# Designing a helical minibinder against a Bacillus chemotaxis protein

The binder covers a long, mostly helical face of a methyl-accepting chemotaxis protein from the Bacillus cereus group. Isoleucine, leucine and valine side chains run along this surface, flanked by charged and polar residues, with a phenylalanine near one end. The 67-residue binder lays two helices and their connecting loop against it. All structures and effects described here are computed predictions, plausible but untested by experiment.

Target sequence: MGEKVTLVSDIAQIIKDISSQTNILSLNAAIEAARVGEHGRGFAVVAEEVRRLANNVEDAIKKINSNVESIVKGVATVNDVNKKLQEEVIDNQEKISKTMDKFEKIVN

Starting binder: MLENLRNILEILREISDRIQGVIKLPPPTPDDDYRPPAEAIIEFLEQKLEPLSTAIDAVEEEIEALS

The two are predicted to dock like this:
């Protein structure tokens, strides 16, 4: 269970790193494309596509964070259920032991 | 959890496809003053493809294990 949370947290960090760098690049590219006009036509194409990428990555972060949150909550629920089942197993073993002690007293 | 992992996988694949699309843009002309800055952006994006591909592979493996 902890491995799955670690996996999705690592993924969220990778996307966050891409987002922060892409946002910086998209801003710088947009400023320079606006300044140069016809002298920077090839750059303007790259700048526009970097801007579109920055928008897609920003949306992706929101969706990934929502899915990570759901996974974290699901793992916590499973851990709670496992602890409860473990307690019930121990309790049942105690009840069986006490029942066996009562049978021993009846014979003896 | 399987549905959430499938959602994450689709998102990662979409980002990977977008990055690859930017990398494949036509190169600026050789004399364009902005060819070196455009190449620097492409190099940055290329460096992110490997961590992203590793993340995609890891999610695919986890989905397979749960299926």
């Amino acid at each position: 269970m902890g491995e799955k949370v670690t996996l999705v947290s690592d993924i969220a960090q990778i996307i966050k790193d891409i987002s922060s760098q892409t946002n910086i690049l998209s801003l710088n590219a947009a400023i320079e494309a606006a300044r140069v006009g016809e002298h920077g036509r090839g750059f303007a194409v790259v700048a526009e596509e970097v801007r579109r990428l920055a928008n897609n990555v920003e949306d992706a972060i929101k969706k990934i964070n929502s899915n990570v949150e759901s996974i974290v909550k699901g793992v916590a629920t499973v851990n709670d259920v496992n602890k409860k089942l473990q307690e019930e197993v121990i309790d049942n073993q105690e009840k069986i032991s006490k029942t066996m002690d009562k049978f021993e007293k009846i014979v003896n | 959890m399987l549905e959430n992992l499938r959602n994450i996988l689709e998102i990662l694949r979409e980002i990977s496809d977008r990055i690859q699309g930017v990398i494949k843009l036509p190169p600026p002309t050789p004399d364009d003053d902005y060819r070196p800055p455009a190449e620097a952006i492409i190099e940055f994006l290329e460096q992110k493809l490997e961590p992203l591909s590793t993340a995609i592979d890891a999610v695919e493996e986890e989905i397979e294990a749960l299926s």

Each step applies mutations to the running best, which is initially the starting binder.

## Step 1: Met1Ser, Ala58Ile, Glu62Lys

With Met1Ser, Ala58Ile and Glu62Lys, predicted affinity falls sharply. The variant cannot be placed reliably, so its contacts are unknown. Binder Glu62 originally forms a salt bridge with target Lys4, and a lysine could turn that attraction into repulsion. Serine also removes the methionine that rests against target Lys4 and Ile71.

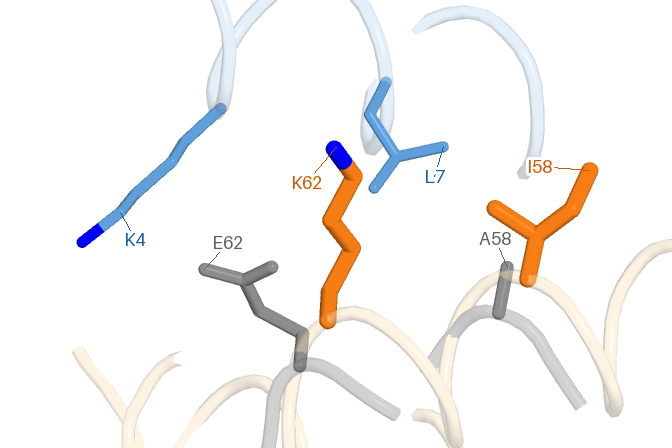
Glu62Lys and Ala58Ile near target Lys4 and Leu7, with old side chains gray, new ones orange and target residues blue. In every panel, a dashed line is a polar contact in that particular model; the description keeps to bonds found in a majority of the models.

## Step 2: Met1Gln, Tyr34Phe, Glu62Trp

Met1Gln, Tyr34Phe and Glu62Trp are expected to hurt badly. Phenylalanine in the binder's loop lacks the hydroxyl that hydrogen-bonds to target Glu32. Tryptophan reaches target Val8 but gives up the salt bridge to Lys4, a residue that binder positions 1 and 66 also release. The added nonpolar contact apparently cannot offset these losses.

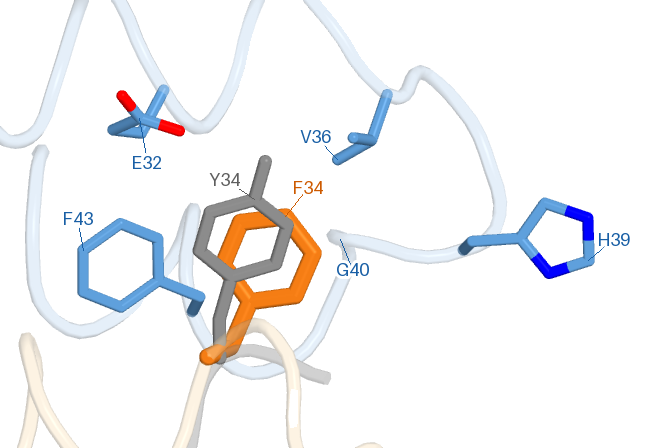
Tyr34Phe among target Glu32, Val36, His39, Gly40 and Phe43.

## Step 3: Leu12Thr, Ile19Met

Predicted affinity rises with Leu12Thr and Ile19Met, and both are carried forward. In the first helix, threonine only grazes target Ile11 and Ile64, where leucine lay against Ile11 and Ile15. The flexible methionine keeps target Leu53 and adds Ile18. Binder Leu52 and Ala55 now meet target Ile14 and Ile11, respectively, suggesting that the second helix settles closer.

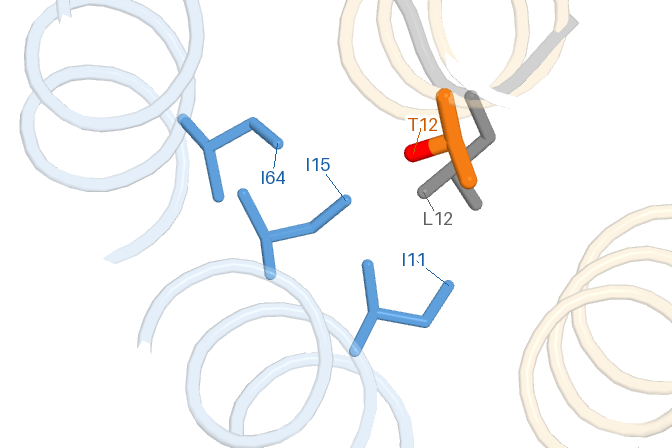
Leu12Thr beside target Ile11, Ile15 and Ile64.

## Step 4: Met1Pro, Asp31Glu, Ala55Leu

The combination of Met1Pro, Asp31Glu and Ala55Leu lowers predicted affinity. Leucine in the second helix adds target Asp10 to its Ile11 contact, but proline abandons methionine's hold on the target, and binder Glu62 slips off target Leu7. Loop position 31 makes no lasting contact either way. The terminal loss may outweigh the added bulk.

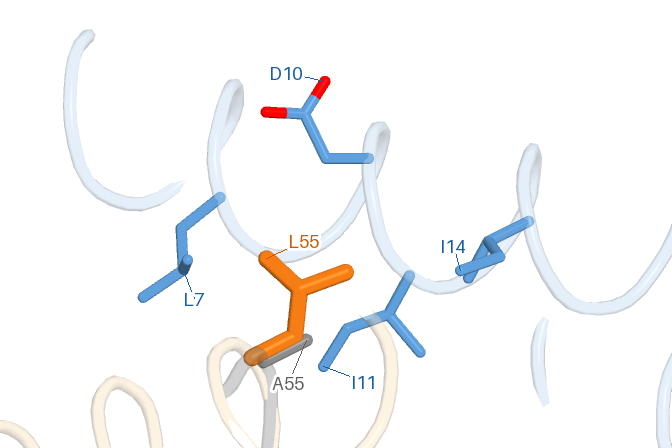
Ala55Leu near target Leu7, Asp10, Ile11 and Ile14.

## Step 5: Pro37Ala, Ala58Ile

Pro37Ala with Ala58Ile is expected to hurt. At the start of the second helix, alanine retains proline's contact with target Phe43. Isoleucine engages target Leu7 more fully, while binder Leu52 loses target Ile14. Extra bulk at position 58 might prop the helix away, though neither mutation is tested alone.

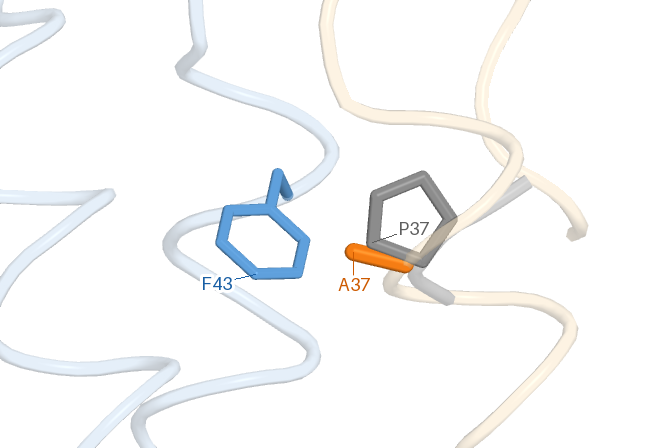
Pro37Ala next to target Phe43.

## Step 6: Pro26Ala, Asp31Glu, Val59Leu

Pro26Ala, Asp31Glu and Val59Leu raise predicted affinity and join the running best. Leucine, which suits a helix better than valine, stays against target Ile11. Binder Ala26 just brushes target Val46, and Glu31 remains clear of the interface. Elsewhere, binder Lys48 gains a salt bridge to target Asp17 and binder Val22 reaches target Leu53, although binder Ile8 and Ile15 each lose a partner. The benefit may come from a shift in overall fit.

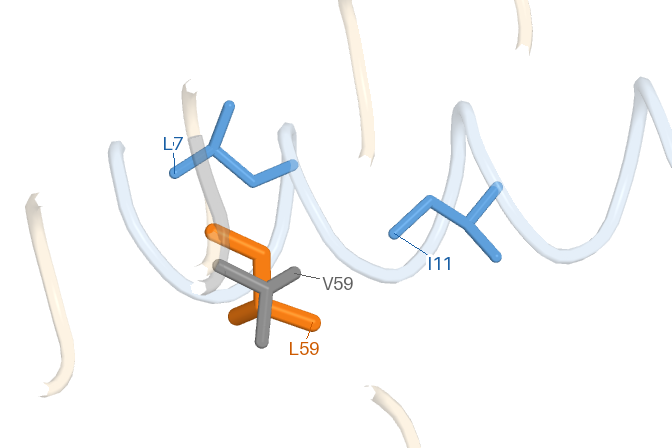
Val59Leu beside target Leu7 and Ile11.

## Step 7: Met1Gln, Ile8Tyr, Leu59Ile

Predicted affinity drops steeply with Met1Gln, Ile8Tyr and Leu59Ile, and the binding arrangement becomes uncertain. Binder Ile8 had fitted against target Val8 and Asn67, where a tyrosine ring may be too large. The other mutations alter side chains touching target Ile71 and Ile11, so the cause is unresolved.

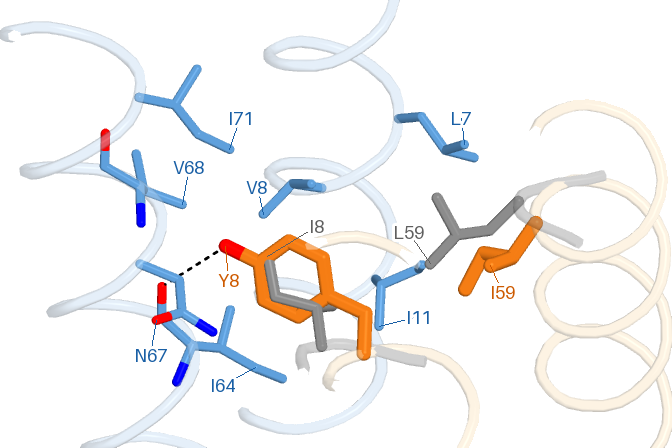
Ile8Tyr and Leu59Ile near target Val8, Ile11, Asn67 and Ile71.

## Step 8: Leu45Ala, Ala55His

Leu45Ala and Ala55His are expected to hurt. Shortening binder Leu45 removes its contact with target Leu53, which binder Val22 also loses. Histidine spreads beyond target Ile11 to Leu7, Asp10 and Ile14, but a polar ring on this largely greasy patch may be poor compensation.

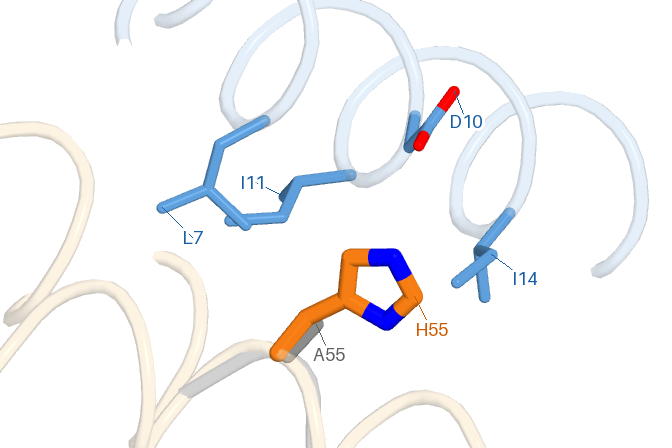
Ala55His among target Leu7, Asp10, Ile11 and Ile14.

## Step 9: Asn4His, Phe44Lys, Leu59Val

A large fall in predicted affinity follows Asn4His, Phe44Lys and Leu59Val. Histidine preserves the hydrogen bond to target Asn67 and adds Ser70, while valine touches target Leu7 and Ile11. The likelier problem is lysine, which replaces a ring covering target Ile18, Gln21 and Leu25 with a charged chain touching only Leu25. Binder Lys48 also loses its salt bridge.

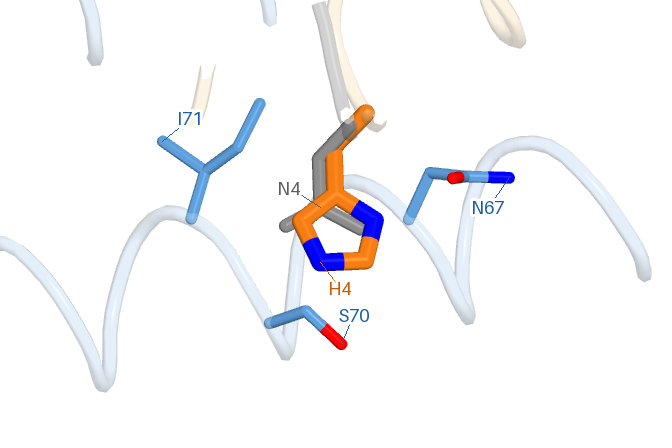
Asn4His near target Asn67, Ser70 and Ile71.

## Step 10: Leu5Arg, Pro37Asp, Ala58Gln

Leu5Arg, Pro37Asp and Ala58Gln are expected to hurt severely, leaving no trustworthy model of the complex. Judging from the earlier structure, arginine brings charge to target Ile71, glutamine brings polarity to target Leu7, and aspartate sits by target Phe43 and the like-charged Glu32. Any of these could be a mismatch.

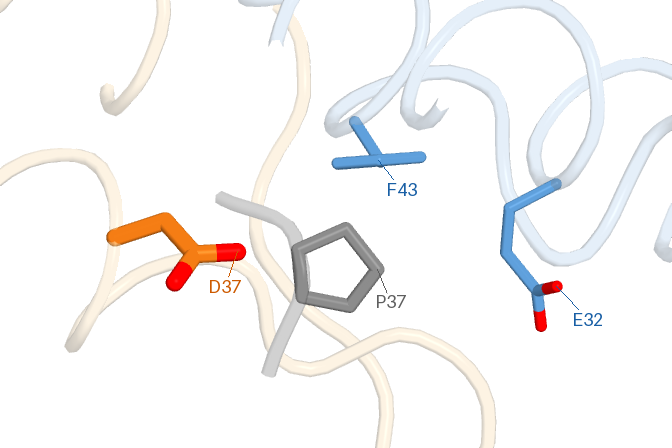
Pro37Asp near target Glu32 and Phe43, with the variant laid onto the earlier design's pose.

## Step 11: Leu5Ile, Ile41Val, Pro51Arg

With Leu5Ile, Ile41Val and Pro51Arg, predicted affinity plunges, and no binding mode is dependable. Valine may underfill the space binder Ile41 occupies against target Leu25 and Val50. Arginine introduces bulk and charge where proline skimmed target Ile14, and position 5 changes shape beside target Ile71. These explanations remain tentative.

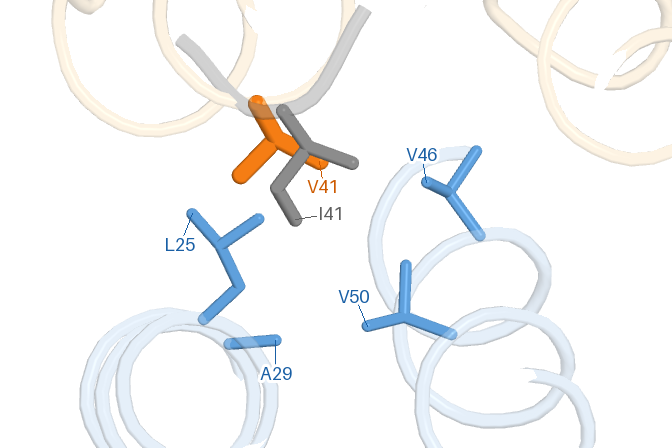
Ile41Val near target Leu25, Ala29, Val46 and Val50.

## Step 12: Thr12Leu, Ala38Ser

Predicted affinity falls with Thr12Leu and Ala38Ser. Leucine touches target Ile11 and Ile15, as threonine does in the running best, and serine adds target Val46 alongside Phe43. However, binder Leu52 loses target Ile14, a contact that first appeared with Thr12. A smaller residue at position 12 may help the helices seat, although serine's hydroxyl among nonpolar neighbours could also be costly.

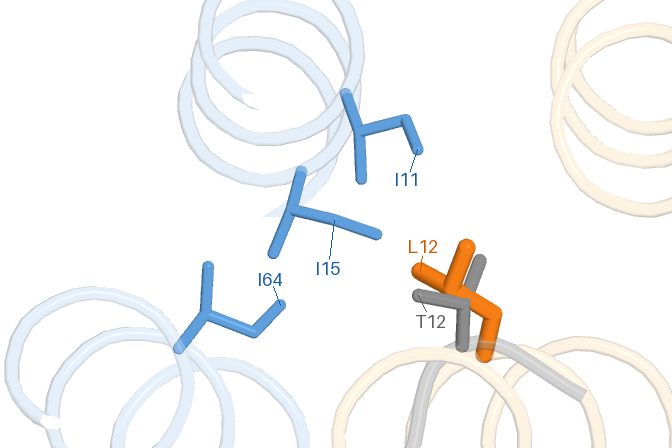
Thr12Leu beside target Ile11, Ile15 and Ile64.

## Step 13: Phe44Trp, Leu52Ile

Phe44Trp and Leu52Ile are expected to hurt. Tryptophan keeps phenylalanine's partners and adds target Thr22, while position 52 switches from target Ile14 to Ile15. Between them, binder Lys48 loses its salt bridge to target Asp17, suggesting that the new shapes disturb the local fit.

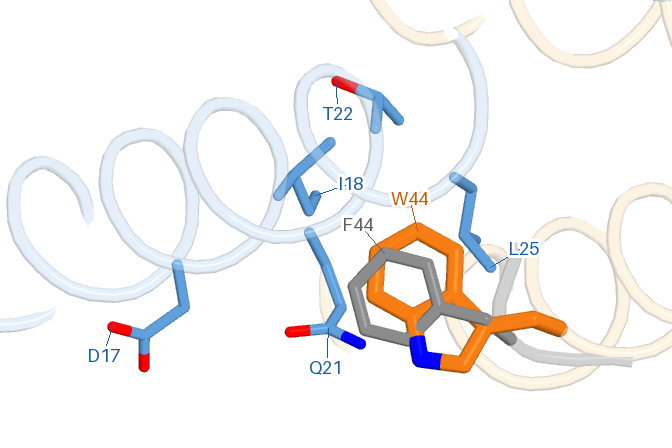
Phe44Trp near target Asp17, Ile18, Gln21, Thr22 and Leu25.

## Step 14: Pro37Ala, Ala55Leu

Together, Pro37Ala and Ala55Leu raise predicted affinity, and both are kept. Alanine stays against target Glu32 and Phe43, while leucine extends from target Ile11 to Asp10 and Ile14, plausibly filling spare room. Binder Arg18 gains a salt bridge to target Glu49 and binder Pro51 meets target Ile14, though binder Val22 and Glu62 each shed a contact. Both mutations appeared in losing steps, so their earlier companions, or the earlier background, may explain those results.

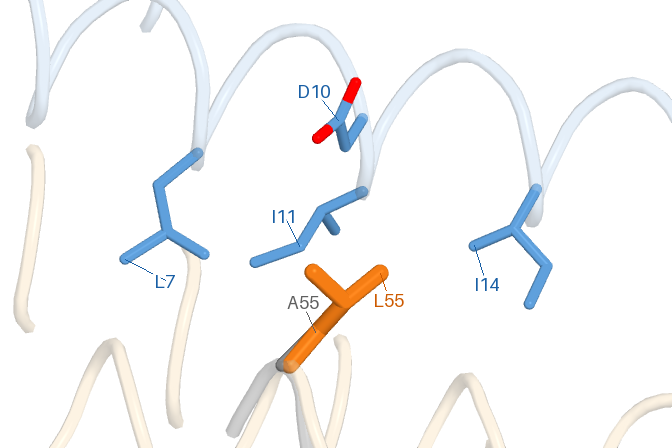
Ala55Leu against target Leu7, Asp10, Ile11 and Ile14.

## Step 15: Ile8Pro, Tyr34Phe

Ile8Pro and Tyr34Phe cause a steep fall in predicted affinity, and the binder's placement is unreliable. Proline probably distorts the first helix where isoleucine met target Val8, Ile11 and Asn67. Phenylalanine keeps a ring for target Phe43 but removes the hydroxyl near Glu32, and its share of the loss is unknown.

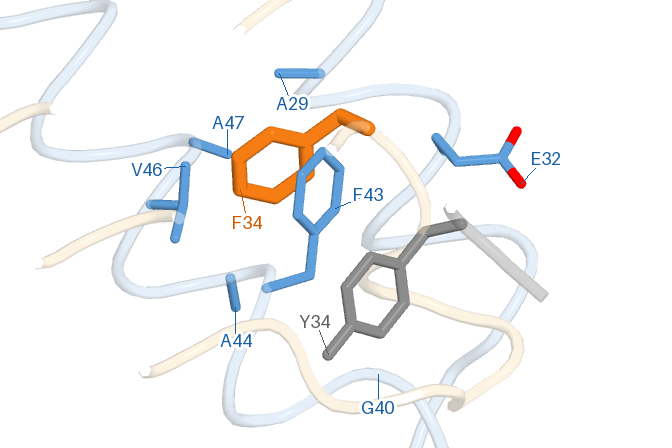
Tyr34Phe near target Glu32, Gly40 and Phe43, with the variant laid onto the earlier design's pose.

## Step 16: Asn7Lys, Leu66Val

Asn7Lys with Leu66Val is expected to hurt greatly. Lysine forfeits the hydrogen bond to target Asn67 and finds no stable replacement. The shorter valine scarcely reaches target Lys4, although binder Glu62 lies closer against it. Both losses are at the same end of the interface and may loosen it together.

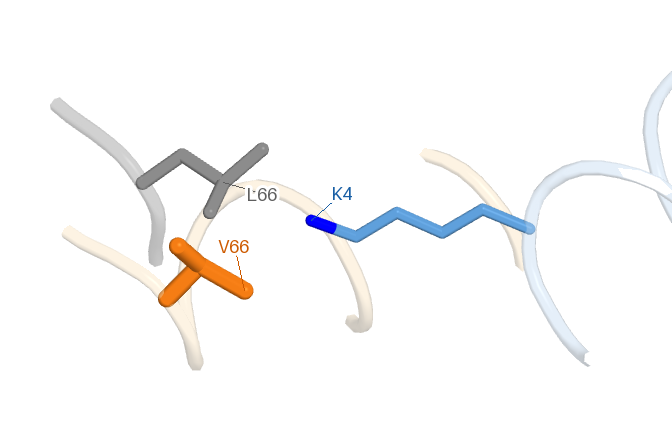
Leu66Val beside target Lys4.

## What the predictions favor

The best design comes from step 14 and carries Leu12Thr, Ile19Met, Pro26Ala, Asp31Glu, Pro37Ala, Ala55Leu and Val59Leu. Its predicted affinity is far above that of the start, and its interface is modelled with confidence.

Final binder: MLENLRNILEITREISDRMQGVIKLAPPTPEDDYRPAAEAIIEFLEQKLEPLSTLIDALEEEIEALS

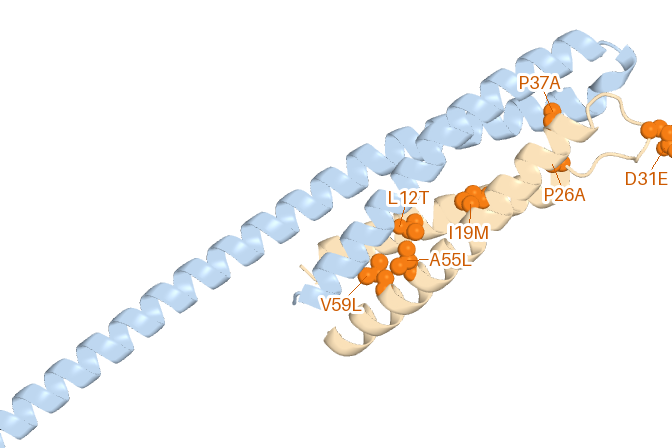
The whole final complex, with the target pale blue, the binder pale orange and side chains that differ from the start as orange spheres.

The predictions favor well-fitted nonpolar side chains along the target's hydrophobic stripe. Binder Ile8, Leu52, Leu55 and Leu59 cover the region around target Ile11 and Ile14. Binder Met19 and Leu45 meet target Leu53, Ile41 and Phe44 cover target Leu25, and Tyr34, Ala37 and Ala38 surround target Phe43. Binder positions 12 and 58 appear to suit small residues.

At the edges, the models favor hydrogen bonds from binder Asn4 and Asn7 to target Asn67, and salt bridges from binder Arg18 to target Glu49 and binder Glu62 to target Lys4. Binder Met1 and Leu66 also lie against that lysine and seem worth retaining.

The predictions argue against charge on nonpolar patches, proline within the first helix, trimming core side chains and surrendering polar anchors for bulk. Because every step combines mutations, these preferences are inferences about individual positions, and a mutation from a losing combination can still belong in a better design.